# Antibody Fv variants against Hymenobacter CsgE

The target is curli production assembly/transport component CsgE from Hymenobacter: MASQRQRAKLGPEASGLVLDQTITKIGHDFYDQFYSRWEAPNGIDDFTVVIGEKPSRGNNAIITVTVNNEQLLEFPLQGKEEIIMDASQQAIEIASNSLQESFNLSQQLERGNKQALETY

The starting Fv, numbered sequentially along its heavy chain (HC) and light chain (LC), is: VH: EVKLVESGGDLVKPGGSLKLSCAASGFTFSTKWMSWVRQTPDKRLEWVATIRVPTGVTYYPDSVKGRFTISRDNAKNTLYLQMSSLKSEDTAMYYCARLTVTPTIVMDYWGQGTTVTVSS VL: DIELTQSPSSLTVTAGEKVTMSCKSSQSLSKRGKSSRNITWYQQKPGQPPKLLIYWAYLRHSGVPDRFTGSGSGRDFTLTISSVQAEDLAVYYCQNSTYNTYTFGAGTKLELK

Predicted complex (target, then binder):
């Protein structure tokens, strides 16, 4: 069978990935809300966001959000639409800020490497 | 079992310097964001500094920016707070706190604190 | 900058009573495209550090008894203890966090008769 196609949703020149690795209905609903509203930060076009799910004993899904191989979020999520919408919006904000922070750091390291050479 | 143990609190004169340490155990220190939070004599809590991983990016409120430096040594599982230009307003119990990112960012474990007193 | 106002500043109750305390934000935490539940509650018992109690306005941290319930959104948040017990003697702090700043309320002190 052809593998499930992974989707990316970015600005006009899409290049990052937002992958669905959820298992349950709650997880898929969370992913759909996340994906539908996701916009990559300006100038950041190389990334991978993975929406995942861990085994759970309860009626909640345990949602994970991983950005560039670093798990940022892990939390229980109830299957209420209002809760899923609010949680996905918070997750978008955190993932977007994490990408922006990493991008800003890479720019600082380029400047810092030049400054370090001048200082030594 | 998560443990955070602060040390290095002392009596110092205004304008002085002090370095606090926080020894961490019971979790993978290198994967967790860490903060310092202080509790002033009137029992108010005030965030003082945060250091993130893997980026190492730091954040400070304006009240201590430029005077305090948070740092970490992952090989020693130790968090630091270098304080300089100390003022009487810096008198407080200083707590080391571990951060966990859920739908929001929380301080899920705190140490017992170390006391800094700044007086003539 | 967000300010958090907790009320009352203290209260005294009998064991078994229901207690409700308030945390009010100076600005709405609700914005288009942002979470409206970004309030965390901490419990600090005498002589101890703060401990995480409730996060994201209503989620109980591991090991927190069911008698603790958080609620609210936007500006107005509450912590309710359905049947206060002796070990609940503490100061309760609310907190708002953004990606890079953290603001605490002044606390509500709970005393038992």
């Amino acid at each position: 069978m052809a593998s499930q196609r992974q989707r990316a949703k970015l600005g006009p020149e899409a290049s990052g990935l937002v992958l669905d690795q959820t298992i349950t209905k709650i997880g898929h609903d969370f992913y759909d809300q996340f994906y539908s509203r996701w916009e990559a930060p300006n100038g950041i076009d190389d990334f991978t966001v993975v929406i995942g799910e861990k085994p759970s004993r309860g009626n909640n899904a345990i949602i994970t959000v991983t950005v560039n191989n670093e798990q940022l979020l892990e939390f229980p999520l109830q299957g209420k639409e209002e809760i899923i919408m609010d949680a996905s919006q918070q997750a978008i904000e955190i993932a977007s800020n994490s990408l922006q922070e990493s991008f800003n750091l890479s720019q600082q390291l380029e400047r810092g490497n030049k400054q370090a050479l001048e200082t030594y | 079992e998560v443990k955070l143990v602060e040390s290095g609190g002392d009596l110092v004169k205004p304008g002085g310097s002090l370095k606090l340490s926080c020894a961490a155990s019971g979790f993978t220190f290198s994967t967790k964001w860490m903060s310092w939070v202080r509790q002033t004599p009137d029992k108010r809590l005030e965030w003082v500094a945060t250091i993130r991983v893997p980026t190492g990016v730091t954040y400070y409120p304006d009240s201590v920016k430029g005077r305090f430096t948070i740092s970490r040594d992952n090989a020693k599982n130790t968090l630091y707070l270098q304080m300089s230009s100390l003022k009487s307003e810096d008198t407080a119990m200083y707590y080391c706190a571990r951060l966990t990112v859920t739908p929001t960012i929380v301080m899920d474990y705190w140490g017992q604190g170390t006391t800094v007193t700044v007086s003539s | 900058d967000i300010e958090l106002t907790q009320s009352p500043s203290s209260l005294t109750v009998t064991a078994g009573e229901k207690v409700t305390m308030s945390c009010k934000s100076s600005q709405s935490l609700s914005k288009r495209g942002k979470s409206s539940r970004n309030i965390t509650w901490y419990q600090q018992k005498p002589g101890q550090p703060p401990k995480l109690l409730i996060y994201w306005a209503y989620l109980r941290h591991s090991g927190v008894p069911d008698r603790f319930t958080g609620s609210g959104s936007g500006r107005d948040f509450t912590l309710t203890i359905s049947s206060v017990q002796a070990e609940d003697l503490a100061v309760y702090y609310c907190q708002n966090s953004t990606y890079n700043t953290y603001t605490f309320g002044a606390g509500t002190k709970l005393e038992l008769k």

All structures and binding effects described here are computed predictions, not measurements.

## 1. HC T31→S, HC P54→K, LC N100→H

If HC T31→S, HC P54→K and LC N100→H were made in the starting design, predicted binding would be severely compromised. Of the three original residues, only HC P54 in CDR-H2 has a consistent contact, resting against E70 on a target strand. The variant has no reliable pose, and no single replacement can be blamed. The starting design remains the parent.

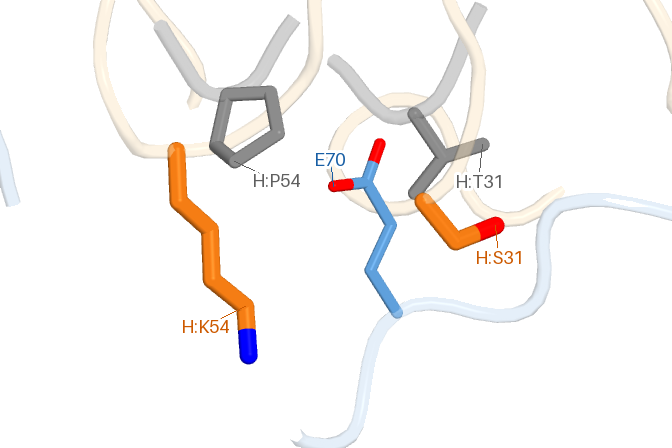
HC P54→K and HC T31→S are shown with target E70, with old side chains gray, new ones orange and target residues blue. Dashes in these pictures mark polar contacts in a single prediction; only those that persist from model to model count as bonds in the text.

## 2. HC T104→I, LC K31→S, LC N100→H

Upon HC T104→I, LC K31→S and LC N100→H, the complex is predicted to form more readily. In CDR-H3, T104 only grazes Q90 on a target helix, whereas the larger, nonpolar isoleucine sits against it. LC H100 brushes target N97, LC position 31 stays out of contact, and LC W56 gains a hydrogen bond to target D86. Closer packing may help, but the replacements share the credit. This variant becomes the parent.

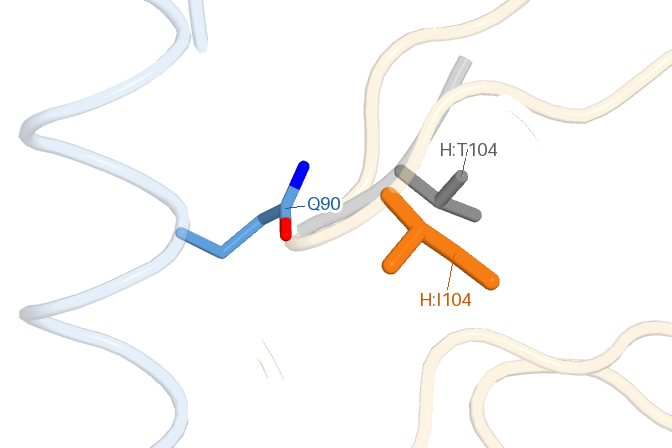
HC T104→I is shown with target Q90.

## 3. HC P54→K

Grafting HC P54→K alone onto the parent greatly loosens its predicted grip. Lysine might seem a natural partner for target E70, which the proline touches, yet the variant cannot be placed with confidence. Proline restricts the backbone, so its ring may hold CDR-H2 in a useful shape. The parent stays.

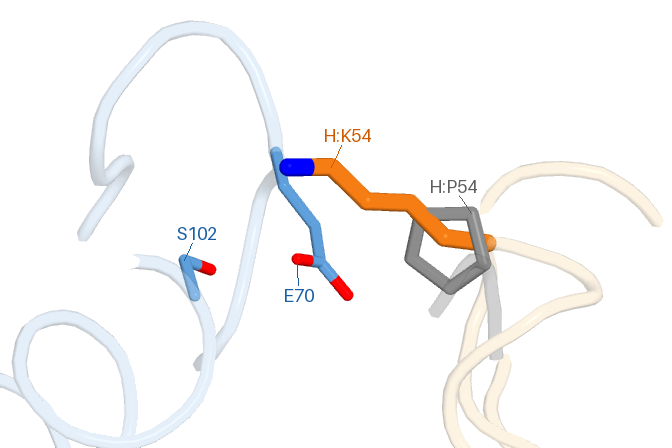
HC P54→K is shown with target E70 and S102.

## 4. HC T102→N, HC I104→P, LC R37→I

If we introduce HC T102→N, HC I104→P and LC R37→I, we expect much looser binding. In the parent, LC R37 in CDR-L1 forms salt bridges with target E82 and D86, which isoleucine cannot make. HC T102 skims target L73 and F75, and a proline at HC 104 could distort CDR-H3 beside target Q90. No dependable pose emerges to separate these possibilities, and the variant is dropped.

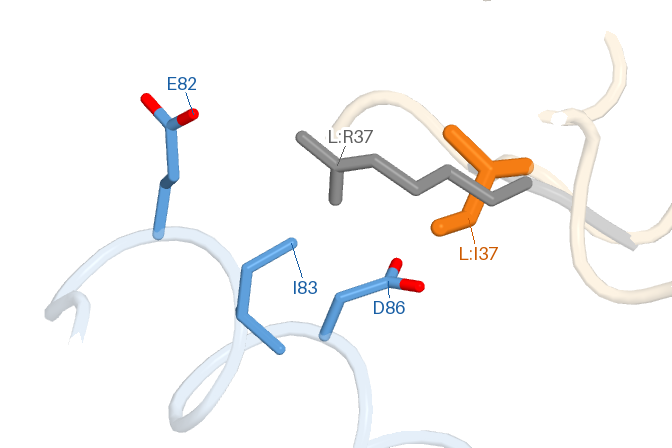
LC R37→I is laid onto the parent's pose with target E82, I83 and D86.

## 5. HC W33→F

If HC W33→F is introduced, binding is predicted to weaken. Neither aromatic residue keeps a contact with the target from this CDR-H1 position, so the contacts do not explain the loss. The larger tryptophan may support neighboring loops, and it is retained.

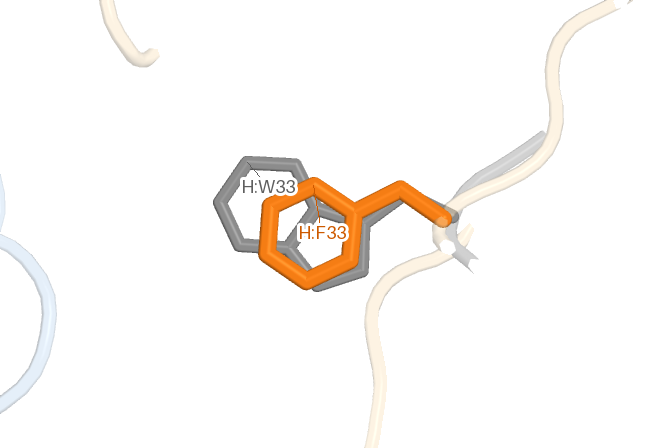
HC W33→F is shown with no target residue near enough to draw.

## 6. HC P54→I, LC R37→M, LC Y99→H

If HC P54→I, LC R37→M and LC Y99→H were made, binding would probably be badly compromised. The parent's LC Y99, in CDR-L3, lies along target I94, N97, S98 and E101 and hydrogen-bonds to E101. Histidine has less reach, and the other replacements remove the CDR-H2 proline and the charge facing target E82 and D86. Any of these could matter, as the pose is uncertain. None is kept.

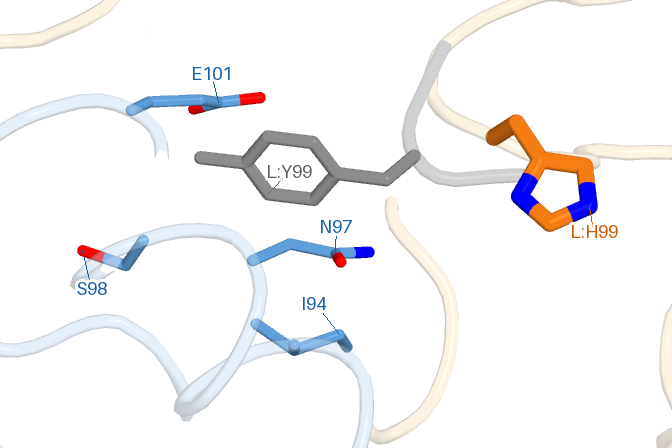
LC Y99→H is shown with target I94, N97, S98 and E101.

## 7. HC R52→E

Upon HC R52→E, the modelled complex forms far less readily. The arginine in CDR-H2 makes a salt bridge with target E101, and glutamate would set like charges face to face. The Fv takes a different pose, with HC E52 hydrogen-bonded to target N60. This single replacement suggests that the charge pair helps fix the orientation, and the parent keeps its arginine.

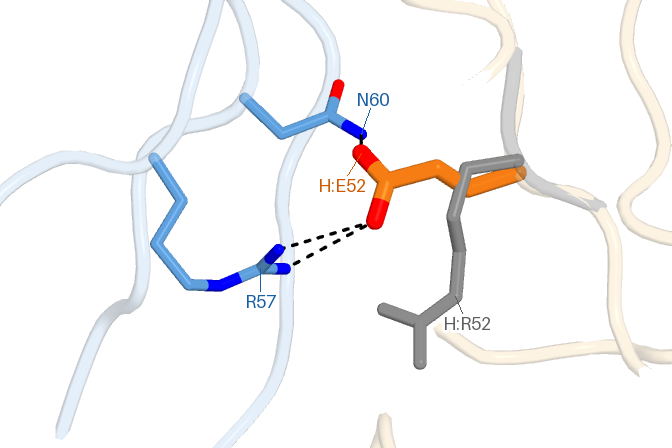
HC R52→E is shown with target R57 and N60, the old binder laid onto the new pose.

## 8. HC R52→V, HC V57→F, LC N38→T

Grafting HC R52→V, HC V57→F and LC N38→T onto the parent sharply loosens its predicted grip. HC V52 gives up the salt bridge and hardly reaches target E101. HC F57 keeps the valine's contact with E101 and adds target L105, while LC position 38 only brushes target Q90 either way. Elsewhere, LC W56 gains target F75 and HC I105 loses target I94. The added packing apparently cannot make up for the losses, so the parent stands.

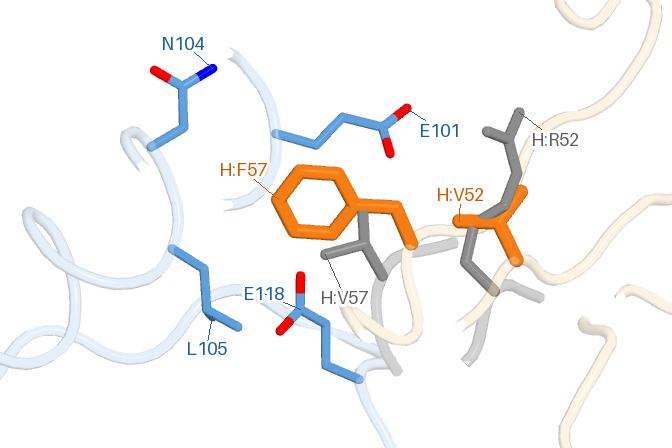
HC V57→F and HC R52→V are shown with target E101, N104, L105 and E118.

## 9. HC P54→K, LC S31→K, LC R37→Y

If we introduce HC P54→K, LC S31→K and LC R37→Y, the prediction is far looser binding. LC K31 restores a starting residue that had no consistent contact, and LC Y37 offers no charge to target E82 and D86. There is no trustworthy pose. Because HC P54→K is so damaging alone, this discarded variant says little about the LC positions.

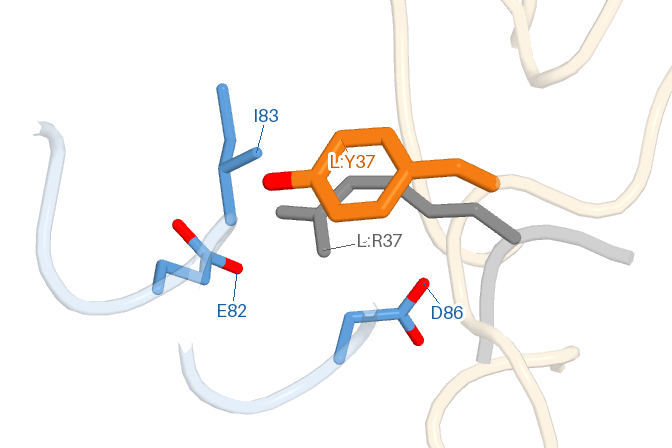
LC R37→Y is shown with target E82, I83 and D86.

## 10. HC I104→D, LC S36→I, LC Y99→L

If HC I104→D, LC S36→I and LC Y99→L are introduced, binding is expected to weaken. HC D104 loses the contact with target Q90, and LC I36 lacks the serine's hydrogen bonds to target D86. LC L99 still covers target I94 and N97 but misses S98 and E101, including the tyrosine's hydrogen bond. New hydrogen bonds from HC R52 to target N97 and LC S31 to target E93 do not appear to compensate. The parent is unchanged.

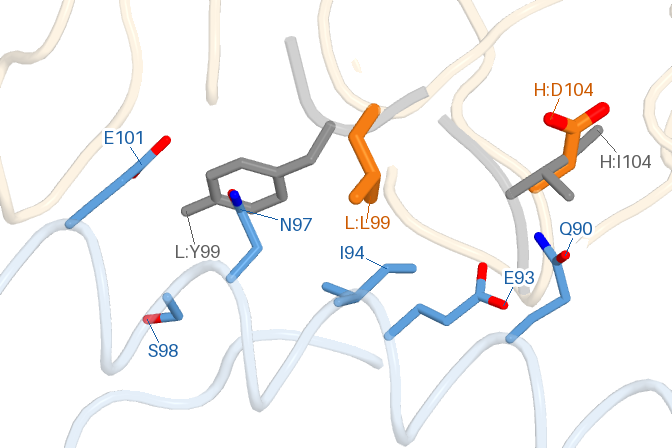
LC Y99→L and HC I104→D are shown with target Q90, E93, I94, N97, S98 and E101.

## 11. HC G56→N, HC P103→I, LC Y58→W

If HC G56→N, HC P103→I and LC Y58→W were made, binding would probably suffer greatly. In the parent, HC P103 nestles against target F75 and Q90, with a backbone hydrogen bond to Q90. HC G56 grazes target Y120, and LC Y58 leans on target I83. Replacing glycine and proline could reshape two HC loops, but without a credible pose the cause stays open. The variant is set aside.

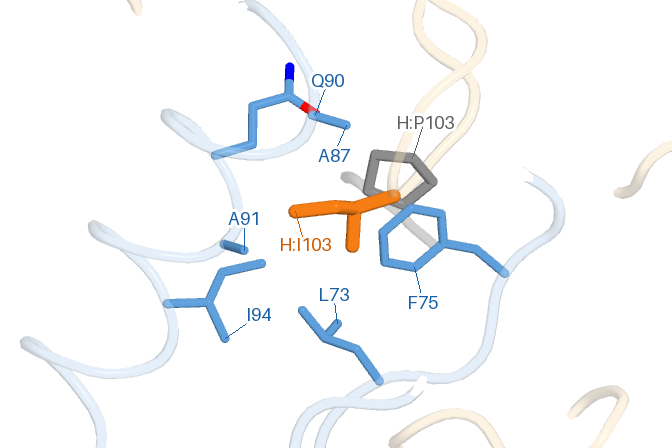
HC P103→I is shown with target L73, F75, A87, Q90, A91 and I94.

## 12. HC T102→G, LC S36→N, LC T98→R

Upon HC T102→G, LC S36→N and LC T98→R, the complex is predicted to form much less readily. Glycine may make CDR-H3 too flexible near target L73 and F75. Asparagine may not reproduce the serine's hydrogen bonds to target D86, and arginine adds bulk where LC T98 just reaches target E93. The pose is too uncertain to test these ideas, and the parent remains.

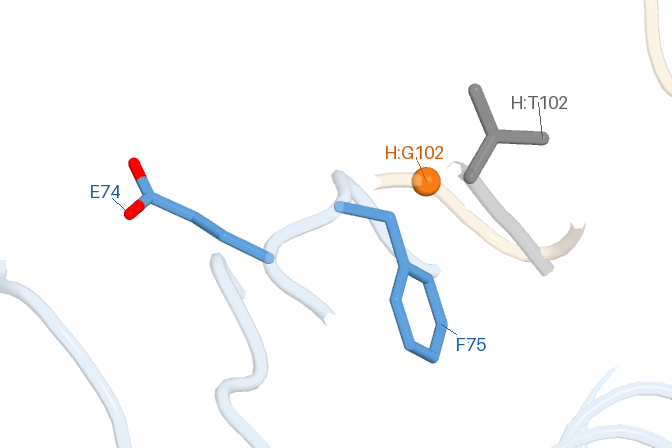
HC T102→G is shown with target E74 and F75.

## 13. LC Y58→E

Grafting LC Y58→E onto the parent improves its predicted grip. The tyrosine in CDR-L2 rests on target I83, while the glutamate makes no lasting contact, so the contacts do not explain the gain. The aromatic ring appears dispensable here. This variant becomes the parent.

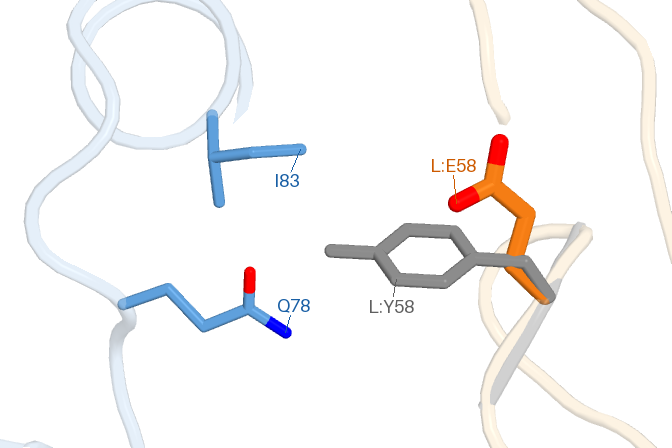
LC Y58→E is shown with target Q78 and I83.

## 14. HC P54→K

If we introduce HC P54→K into the new parent, we expect far looser binding. The lysine still touches target E70, but the pose shifts, and it is HC R52 that gains a salt bridge there. HC R52 and V57 lose their packing against target E101, and HC T55 leaves target L105. This supports the idea that proline positions the whole loop, and it is retained.

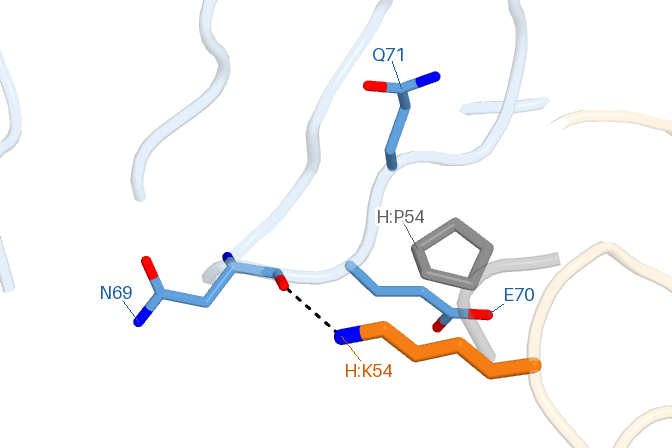
HC P54→K is shown with target N69, E70 and Q71, the old binder laid onto the new pose.

## 15. HC P103→Y

If HC P103→Y is introduced, binding is predicted to weaken greatly. Tyrosine keeps the proline's contacts with target F75 and A87 but loses both the packing and the backbone hydrogen bond at Q90. The pose shifts, HC I104 also leaves Q90, and LC K34 loses its packing against target E93. The site seems to need proline's compact, rigid shape. The parent stays.

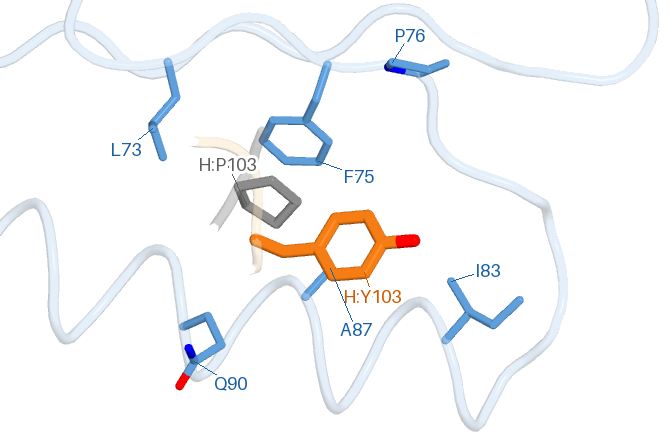
HC P103→Y is shown with target L73, F75, P76, I83, A87 and Q90.

## 16. HC S30→D, HC P54→K, HC V106→T

If HC S30→D, HC P54→K and HC V106→T were made, binding would probably be heavily compromised. HC positions 30 and 106 have no consistent target contact before or after. HC K54 stays beside target E70, but the pose shifts and CDR-H2 again loses packing against target E101 and L105, as with the lysine alone. None is carried forward.

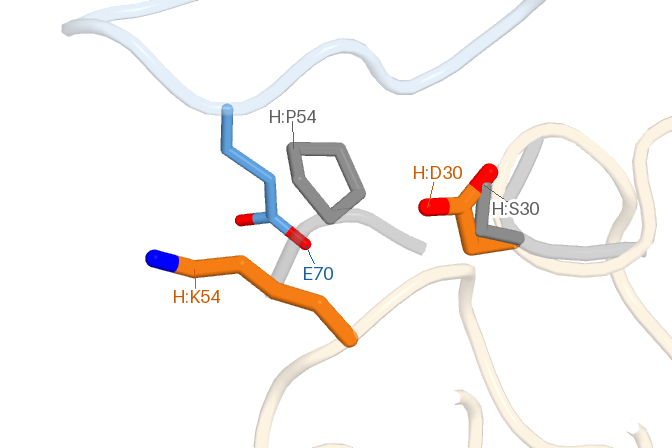
HC P54→K and HC S30→D are shown with target E70, the old binder laid onto the new pose.

## 17. HC S30→D, HC T31→S, HC P54→K

Upon HC S30→D, HC T31→S and HC P54→K, the modelled complex forms far less readily. HC D30 makes no contact, HC S31 grazes target Q71 and E74, and HC K54 touches target E70. HC R52 and Y59 lose packing against target E101, and HC T55 against target L105. The CDR-H1 replacements do not rescue the lysine, and the parent is kept.

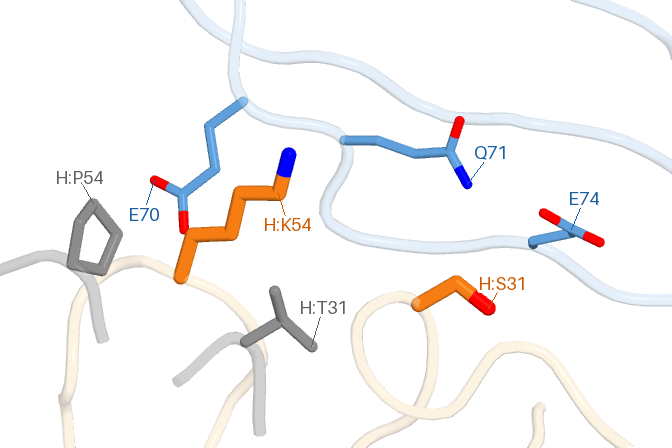
HC P54→K and HC T31→S are shown with target E70, Q71 and E74.

## What the predictions favor against CsgE

The best design carries HC T104→I, LC K31→S, LC N100→H and LC Y58→E. It has a confidently modelled interface and is predicted to bind far better than the start.

Its sequence is: VH: EVKLVESGGDLVKPGGSLKLSCAASGFTFSTKWMSWVRQTPDKRLEWVATIRVPTGVTYYPDSVKGRFTISRDNAKNTLYLQMSSLKSEDTAMYYCARLTVTPIIVMDYWGQGTTVTVSS VL: DIELTQSPSSLTVTAGEKVTMSCKSSQSLSSRGKSSRNITWYQQKPGQPPKLLIYWAELRHSGVPDRFTGSGSGRDFTLTISSVQAEDLAVYYCQNSTYHTYTFGAGTKLELK

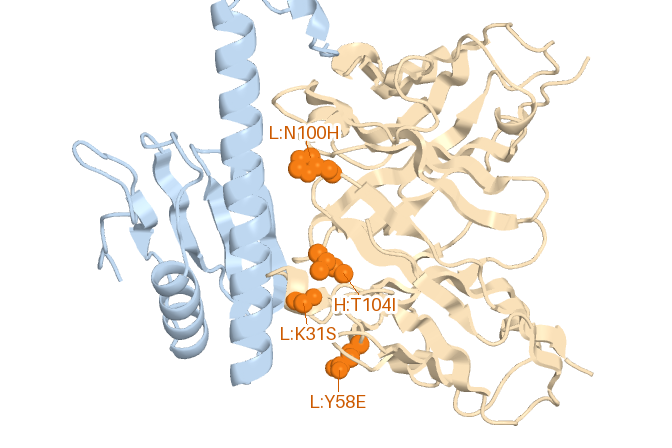
The final complex has the target in pale blue, the binder in pale orange and the replaced side chains as orange spheres.

The predictions favor surrounding target E101 with a positive charge and hydrogen-bond donors, supplied by HC R52, T55 and Y59 and LC Y99. Reversing the charge at HC 52 is very costly. Target E82, D86 and E93 call for similar partners: LC R37 and K34 provide salt bridges to E82 and E93, while LC S35, S36 and W56 hydrogen-bond to D86. Variants replacing LC S36, R37 or Y99 all fare worse, though each has other replacements too.

The target's L73, F75, A87 and I94, along with Q90, suit compact nonpolar side chains, here HC V101, P103, I104 and I105. Proline is favored at HC 103 and HC 54, probably for loop shape, and tryptophan at HC 33 despite its lack of contact. LC 58 does better with glutamate than with tyrosine, for reasons that remain unclear.

The predictions argue against a bulky aromatic at HC 103, against trading the charge pair at target E101 for packing, and against lysine at HC 54, however inviting target E70 looks.